# A nanobody against the helix and strand of an AsnC regulator

A tyrosine on one of the target's helices was the landmark of this site, with the nanobody's CDR1 and CDR2 loops gathered around its ring. The target was an AsnC family transcriptional regulator from Marinovum, possibly just one domain of it. All structures here were computed, and every effect on binding is a judgment drawn from a modelled interface, with nothing measured.

Target sequence: MTTCVFVQLRCKPGTTYKVAEEIVLREIHSELYSTSGDFDLMLKLYIPESEDVGKYINDHLLDIAGIERSRTTLTFKAF

Starting nanobody: DVQLVESGGGLVQPGGSLRLSCAASESISRFFYTAWYRQGPGEQRELVAVILDNGRTSYADSVKGRFTISRDNAKNMVYLLMSNLRPEDTAVYYCNRNGVSPWGQGTQVTVSS

The predicted pose of the binder on its target:
Amino acid sequence: MTTCVFVQLRCKPGTTYKVAEEIVLREIHSELYSTSGDFDLMLKLYIPESEDVGKYINDHLLDIAGIERSRTTLTFKAF
Amino acid sequence: DVQLVESGGGLVQPGGSLRLSCAASESISRFFYTAWYRQGPGEQRELVAVILDNGRTSYADSVKGRFTISRDNAKNMVYLLMSNLRPEDTAVYYCNRNGVSPWGQGTQVTVSS
Repeated sequence: MTTCVFVQLRCKPGTTYKVAEEIVLREIHSELYSTSGDFDLMLKLYIPESEDVGKYINDHLLDIAGIERSRTTLTFKAF
Repeated sequence: DVQLVESGGGLVQPGGSLRLSCAASESISRFFYTAWYRQGPGEQRELVAVILDNGRTSYADSVKGRFTISRDNAKNMVYLLMSNLRPEDTAVYYCNRNGVSPWGQGTQVTVSS
């Protein structure tokens, strides 16, 4: 079983597409978008319920070169 | 609404080439990325190649140097040129766009020794 979370990423100037490429290659996302505003990318992920969400994101996503900031939004229920 | 239809598969001998096509019902420039996947008998679907909307491409290690993904925005087409094919490339090949669309029927590639 999995938990749905959203992660927004702010990337160093000029690195957004390299970061996106790596995310796609890792196949860690269910959806990936480029966005406007304070963040450059938005991801939807499903994380195994047996995993610590923070550790999972740190281990599988945040070591990608180019990421400056992230914001994780936990979800509780789908309507 | 948006449909991606795969074609171009067939039977080919080892060392041969094929070009697969992915036709979209909408402009492919609206997709953040389009990717080719494949699924062999009894296997999970695996990523093969990706092209992002800025033209950047990337490949699975197993196909680097042999496969080339490309696109034609005017024709709403994404292609996979496969060269130096091997029996282990035998699979149903699918294209899919970032994040959503139901999987199409795919196109069978069979590399027969």

Numbering runs sequentially along each chain, without an antibody scheme. The site spanned a helical stretch from the target's Tyr17 to Leu25, a loop holding Glu27 and His29, and a strand from Ser30 to Ser34, with Leu41 on another strand. Each candidate was built on, and compared with, the best design so far, called the template.

## The strand and the helix tyrosine

The first candidate changed the binder's Asn98 to Met, in CDR3, and was predicted to weaken binding. Asn98 had hydrogen-bonded to the backbone of the target's Leu32. Methionine lacks asparagine's polar amide, which may have mattered, but the model could not place this candidate reliably. The template stayed.

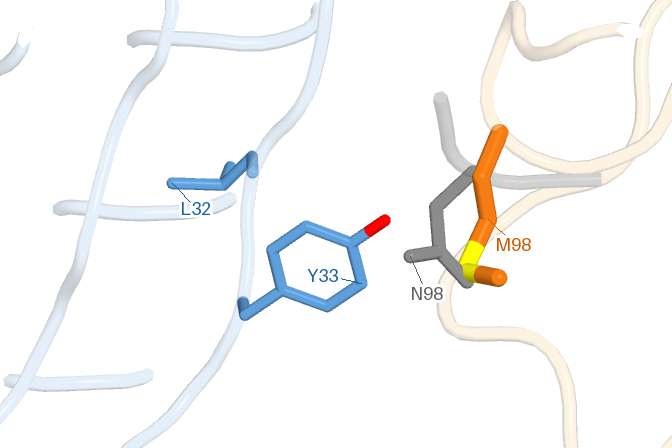
Asn98 to Met near the target's Leu32 and Tyr33, with the old side chain gray, the new one orange and target residues blue. The close-ups each come from a single predicted structure, whose polar contacts are dashed; the text counts only contacts that most of the models share.

Two CDR2 mutations, Asp53 to Glu and Asn54 to Phe, together weakened predicted binding greatly. Both original residues had rested against the target's Tyr17, and Asp53 had also hydrogen-bonded to it. Larger side chains may have crowded the ring, though no dependable pose emerged and neither mutation could be blamed individually.

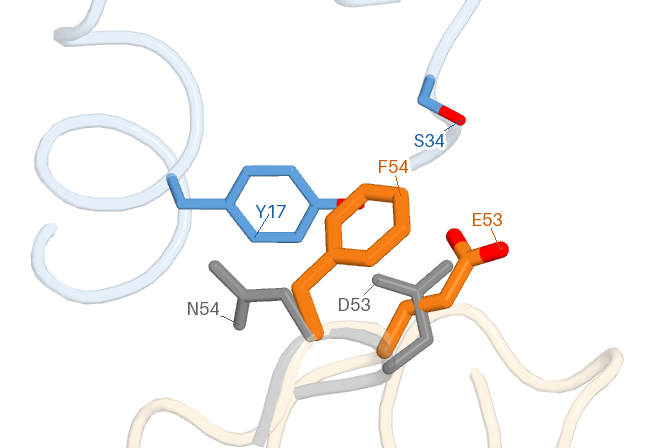
Asp53 to Glu and Asn54 to Phe, laid onto the template's pose, with the target's Tyr17 and Ser34.

Changing only the binder's Asn54 to Tyr was also predicted to weaken binding sharply. Aromatic rings often stack well, but this candidate had no trustworthy placement against the target's Tyr17. The compact asparagine probably suited the loop or the available space better.

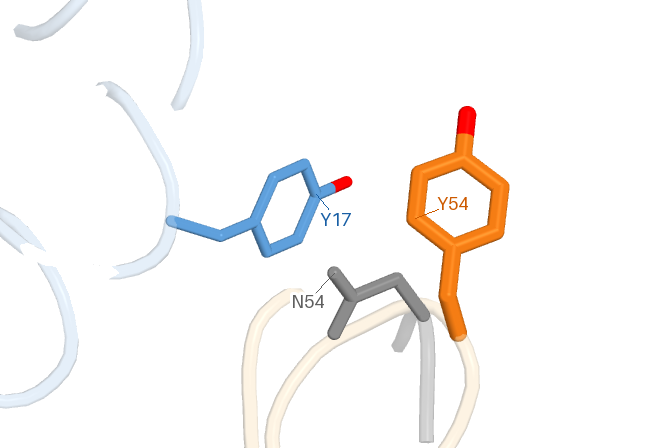
Asn54 to Tyr, laid onto the template's pose, with the target's Tyr17.

In CDR1, the binder's Tyr33 to His brought a large predicted loss of binding. The tyrosine had lain against the target's Val24 and Leu32 while hydrogen-bonding to His29. Histidine is shorter and more polar, so it plausibly could not do both jobs. Its own contacts remained uncertain.

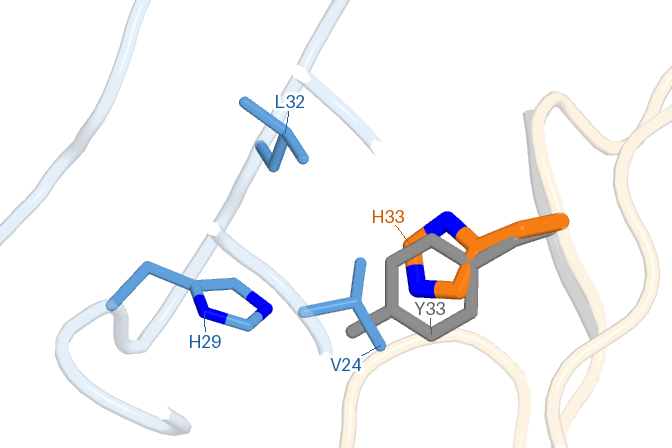
The binder's Tyr33 to His, laid onto the template's pose, with the target's Val24, His29 and Leu32.

Back in CDR2, Asp53 to Ile with Asn54 to Ser was predicted to weaken binding. Isoleucine's side chain cannot make aspartate's hydrogen bond to the target's Tyr17, and serine offers less surface than asparagine. Either could have contributed, and the pose was too uncertain to say more. The starting design remained the template.

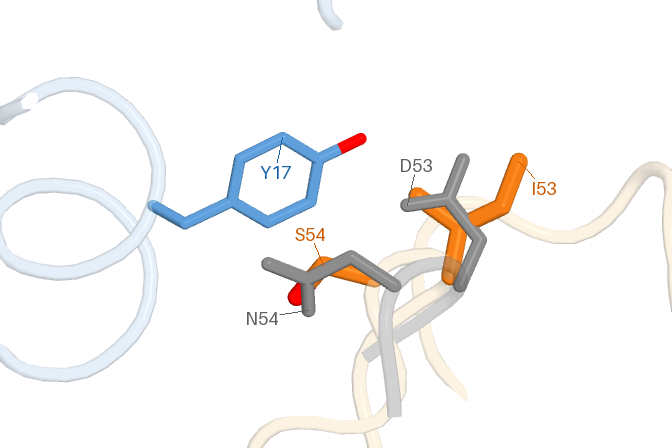
Asp53 to Ile and Asn54 to Ser, laid onto the template's pose, with the target's Tyr17.

## The rim and the helix face

The binder's Ser101 to Glu, in CDR3, was predicted to strengthen binding. Neither side chain touched the target consistently. Elsewhere, the binder's Leu47 gained a backbone hydrogen bond involving the target's Glu27, and Asn98 paired backbone to backbone with the target's Leu32. The binder's Leu52 lost contact with the target's Glu21. The benefit seemed indirect, perhaps a small change in how the nanobody sat. Glu101 entered the template.

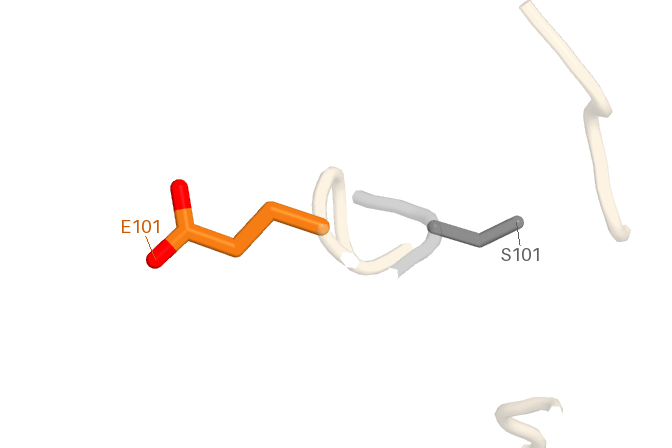
Ser101 to Glu, with no target residue close enough to be drawn.

Pairing Val50 to Glu with Asn54 to Phe, both in CDR2, weakened predicted binding severely. Val50 had made a nonpolar contact with the target's Val24, an unpromising neighbor for a charge, and Phe54 again put a ring where asparagine had met the target's Tyr17. With no reliable pose and both mutations present, the cause stayed open.

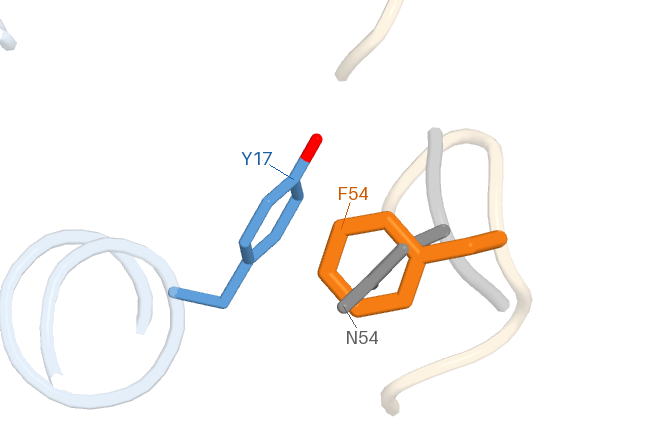
Asn54 to Phe, laid onto the template's pose, with the target's Tyr17.

A large drop in predicted binding followed the CDR2 mutation Ser58 to Asp. Serine had hydrogen-bonded to the target's Glu21 and touched both it and Leu25. The model found no convincing arrangement for aspartate, whose negative charge would likely be repelled by the glutamate and poorly accommodated by the leucine.

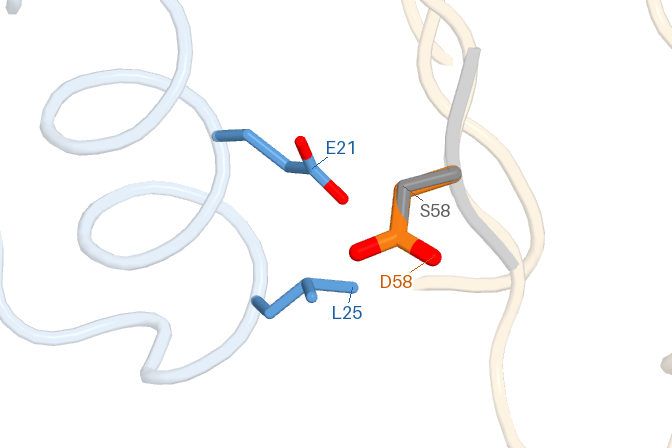
Ser58 to Asp, laid onto the template's pose, with the target's Glu21 and Leu25.

## CDR3 on the strand, CDR2 on the helix

Lengthening the binder's Asn98 to Gln was predicted to weaken binding. In the template, Asn98 paired with the backbone of the target's Leu32 and leaned on the target's Tyr33. Glutamine only grazed those residues and Ser30, and the binder's Val100 lost its contact with the target's Glu31. Since the amide was preserved, the extra length was the likely problem.

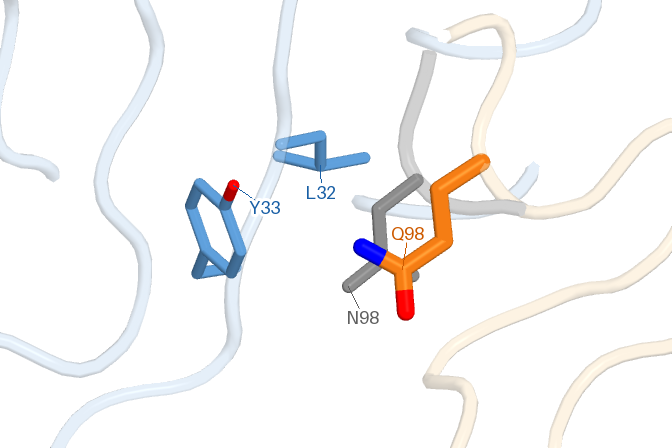
Asn98 to Gln with the target's Leu32 and Tyr33.

The CDR2 combination of Arg56 to Lys and Ser58 to Asp was predicted to weaken binding greatly. Arg56 had lain against the target's Tyr17 and formed a salt bridge with Glu21. Lysine keeps the charge but lacks arginine's flat guanidinium group. The pose was unresolved, and because Asp58 had already done badly alone, this said little about lysine.

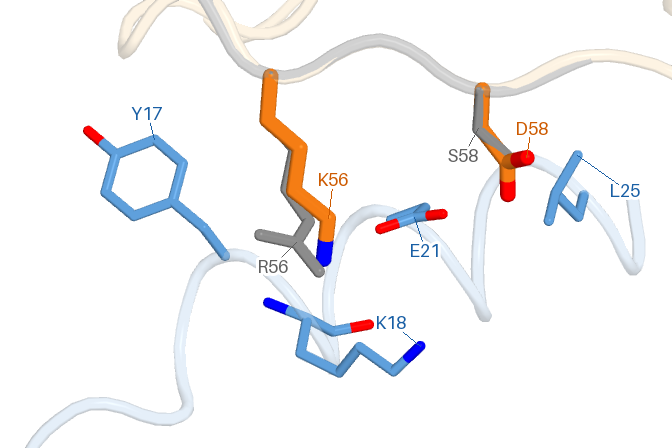
Arg56 to Lys and Ser58 to Asp, laid onto the template's pose, with the target's Tyr17, Lys18, Glu21 and Leu25.

With the binder's Asn98 to Leu, predicted binding fell steeply. No secure pose replaced the one in which asparagine met the target's Leu32 and Tyr33. Leucine is close in size but nonpolar. Taken with methionine and glutamine, this suggested that the position needed both short reach and polarity.

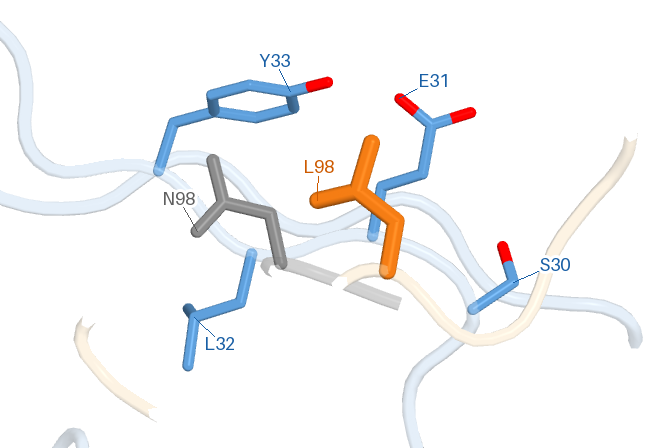
Asn98 to Leu with the target's strand from Ser30 to Tyr33.

Trimming the binder's Ser58 to Ala was predicted to strengthen binding. Alanine gave up the hydrogen bond to the target's Glu21 but still nestled against Glu21 and Leu25. The hydroxyl was apparently dispensable, and a small nonpolar group may have suited the leucine better. Ala58 joined Glu101 in the template.

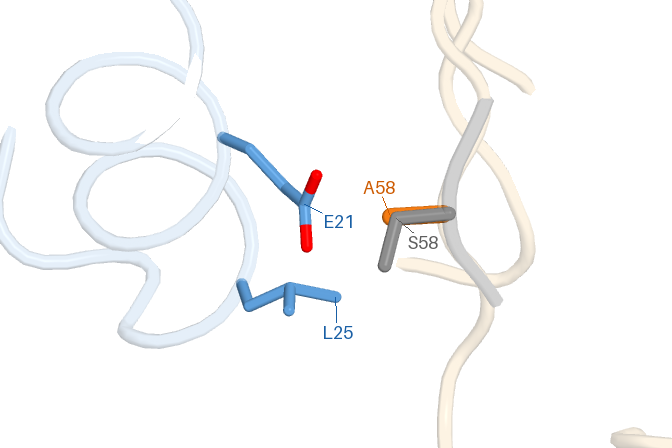
Ser58 to Ala with the target's Glu21 and Leu25.

Combining the binder's Phe32 to Met, in CDR1, with Asn98 to Leu weakened predicted binding considerably. Phe32 had bridged helix and strands, touching the target's Tyr17, Ala20, Leu32, Tyr33, Ser34 and Leu41. Flexible methionine might fill that space less well. However, the candidate could not be placed with confidence, and Leu98 alone had already been costly.

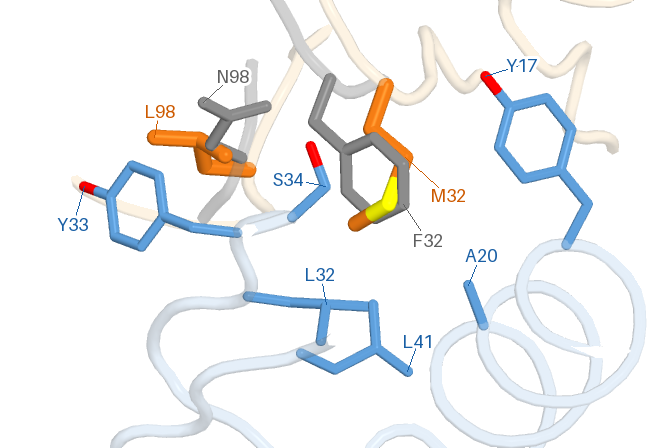
Phe32 to Met and Asn98 to Leu with the target's Tyr17, Ala20, Leu32, Tyr33, Ser34 and Leu41.

## The CDR3 loop beside the target's Glu31

Thr57 to Ile in CDR2, together with Val100 to Ala in CDR3, was predicted to strengthen binding. Position 57 only brushed the target's Glu21 before and after, and Ala100 kept valine's contact with the target's Glu31. The contacts did not explain the gain, and neither mutation could take sole credit. Both were carried into the template.

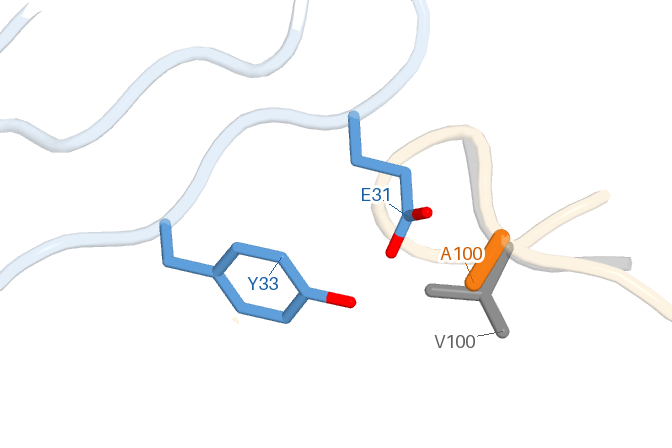
Val100 to Ala with the target's Glu31 and Tyr33.

The binder's Gly99 to His was predicted to weaken binding substantially. Glycine had only skimmed the target's Ser30 and Glu31, whereas histidine touched His29 and hydrogen-bonded to the backbone of His29 and Ser30. The binder's Leu52 also reached the target's Ala20, and Asn98 reached Glu31.

However, Asn98 traded its backbone-to-backbone pairing with the target's Leu32 for a different hydrogen bond to that backbone and left the target's Tyr33. Ala100 came away from Glu31. The new contacts apparently did not repay the disturbance to CDR3.

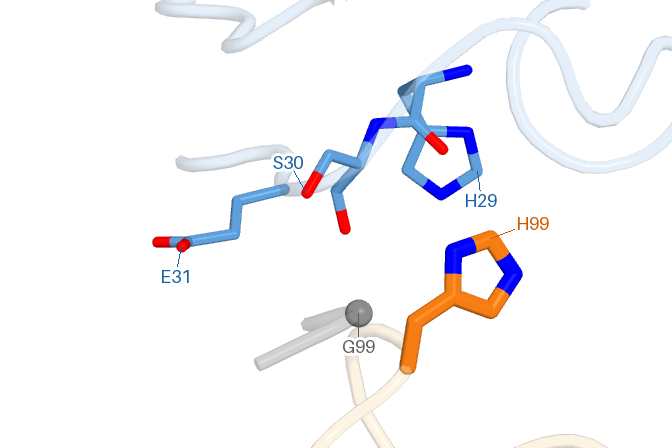
Gly99 to His with the target's His29, Ser30 and Glu31.

The binder's Gly99 to Phe likewise produced a large predicted loss of binding. Phenylalanine lay against the target's Ser30 and paired with its backbone, while the binder's Asn98 shifted to Glu31 and Ala100 moved from Glu31 to Ser30. Asn98 again lost its pairing with the target's Leu32 and its contact with the target's Tyr33. Glycine's small size or backbone flexibility probably let the loop lie along the strand.

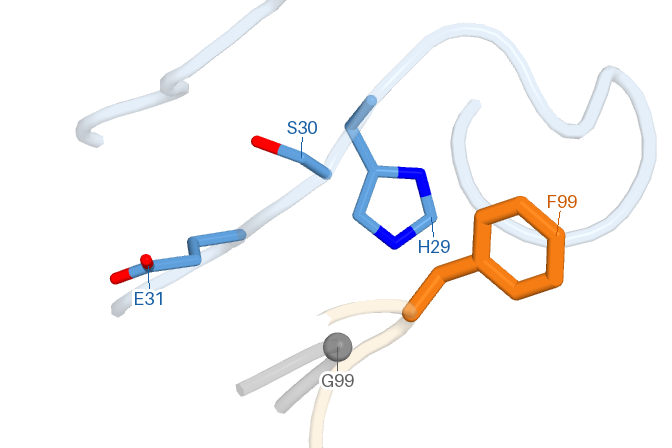
Gly99 to Phe with the target's His29, Ser30 and Glu31.

Enlarging the binder's Ala100 to Leu was predicted to weaken binding markedly. Leucine still touched the target's Glu31, but Asn98 lost both its backbone pairing with the target's Leu32 and its contact with the target's Tyr33. Bulk here seemed to push that part of the loop out of position. The template was unchanged.

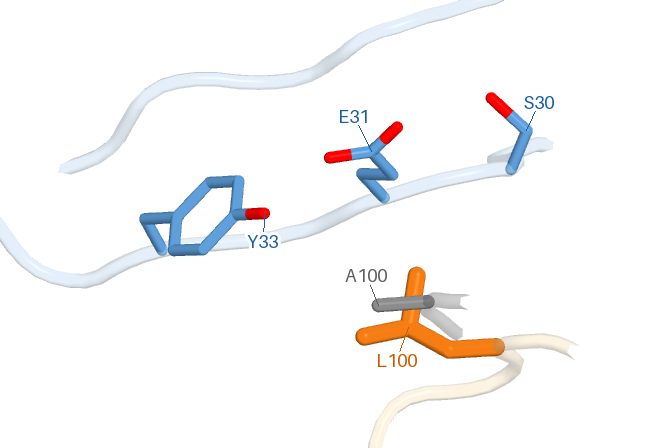
Ala100 to Leu with the target's Ser30, Glu31 and Tyr33.

## Between helix and strand, and along their edges

Predicted binding weakened drastically with the binder's Phe32 to Pro. The aromatic ring had occupied the space between the target's Tyr17 and Ala20 on one side and its strands on the other. Proline cannot reach as far and restricts the backbone, so lost packing or a distorted CDR1 could have been responsible. No credible pose was available to distinguish them.

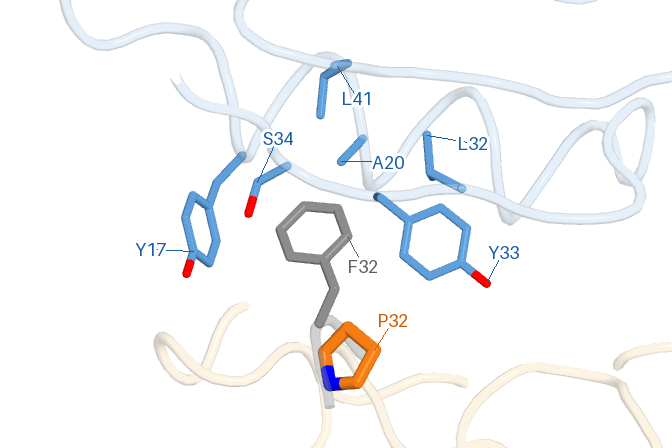
Phe32 to Pro with the target's Tyr17, Ala20, Leu32, Tyr33, Ser34 and Leu41.

Restoring two original binder residues, Ala58 to Ser and Ala100 to Val, was predicted to weaken binding greatly. Ser58 regained its hydrogen bond to the target's Glu21 and still touched Leu25, and Val100 still met the target's Glu31, but Asn98 slipped off the target's Tyr33. The result supported keeping the alanines as a pair, without revealing each one's share. The template stayed.

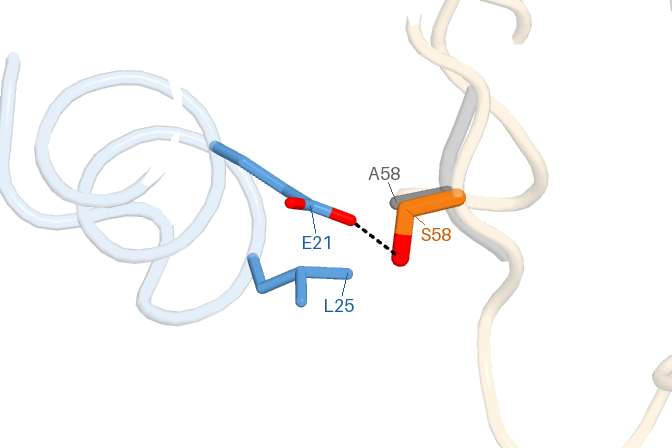
Ala58 to Ser with the target's Glu21 and Leu25.

## What the target wants from a binder

The best design carried Thr57 to Ile, Ser58 to Ala, Val100 to Ala and Ser101 to Glu. It had a confidently modelled interface and was predicted to bind much more strongly than the starting nanobody.

Final nanobody: DVQLVESGGGLVQPGGSLRLSCAASESISRFFYTAWYRQGPGEQRELVAVILDNGRIAYADSVKGRFTISRDNAKNMVYLLMSNLRPEDTAVYYCNRNGAEPWGQGTQVTVSS

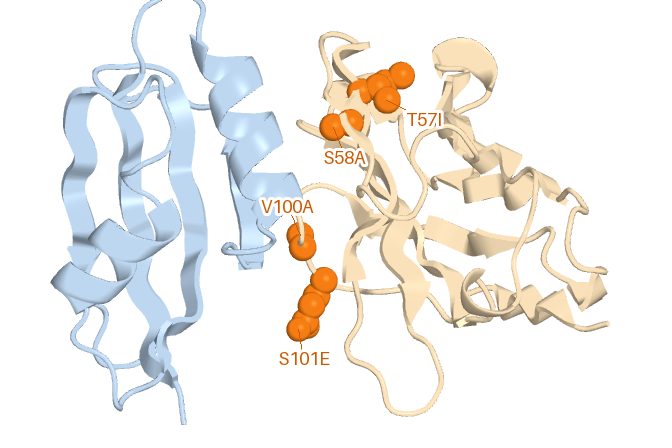
The final complex, with the target pale blue, the binder pale orange and side chains that differ from the start as orange spheres.

The predictions favored an aromatic core, with the binder's Phe32 between helix and strands and its Tyr33 spanning the target's Val24, Leu32 and His29. Around the target's Tyr17, they favored keeping the binder's compact, polar Asp53 and Asn54, along with Arg56, which also formed a salt bridge with the target's Glu21. The binder's Leu47, Val50 and Leu52 supplied nonpolar contacts along the helix. Of all these, only positions 32, 33 and 54 were mutated alone.

Facing the target's Glu21 and Leu25, the preferred side chain at binder position 58 was small and nonpolar. Along the strand, the predictions favored a short amide at 98, glycine at 99 and a small residue at 100, which together appeared to preserve the backbone pairing with the target's Leu32. Glu101 seemed to help indirectly, while Ile57's contribution remained unknown.

The predictions argued against a negative charge at binder position 58, an aromatic ring at 54, histidine or proline in place of the core's Tyr33 or Phe32 respectively, and longer or nonpolar side chains at 98. They also disfavored bulk at 99 and 100, even when it brought new hydrogen bonds.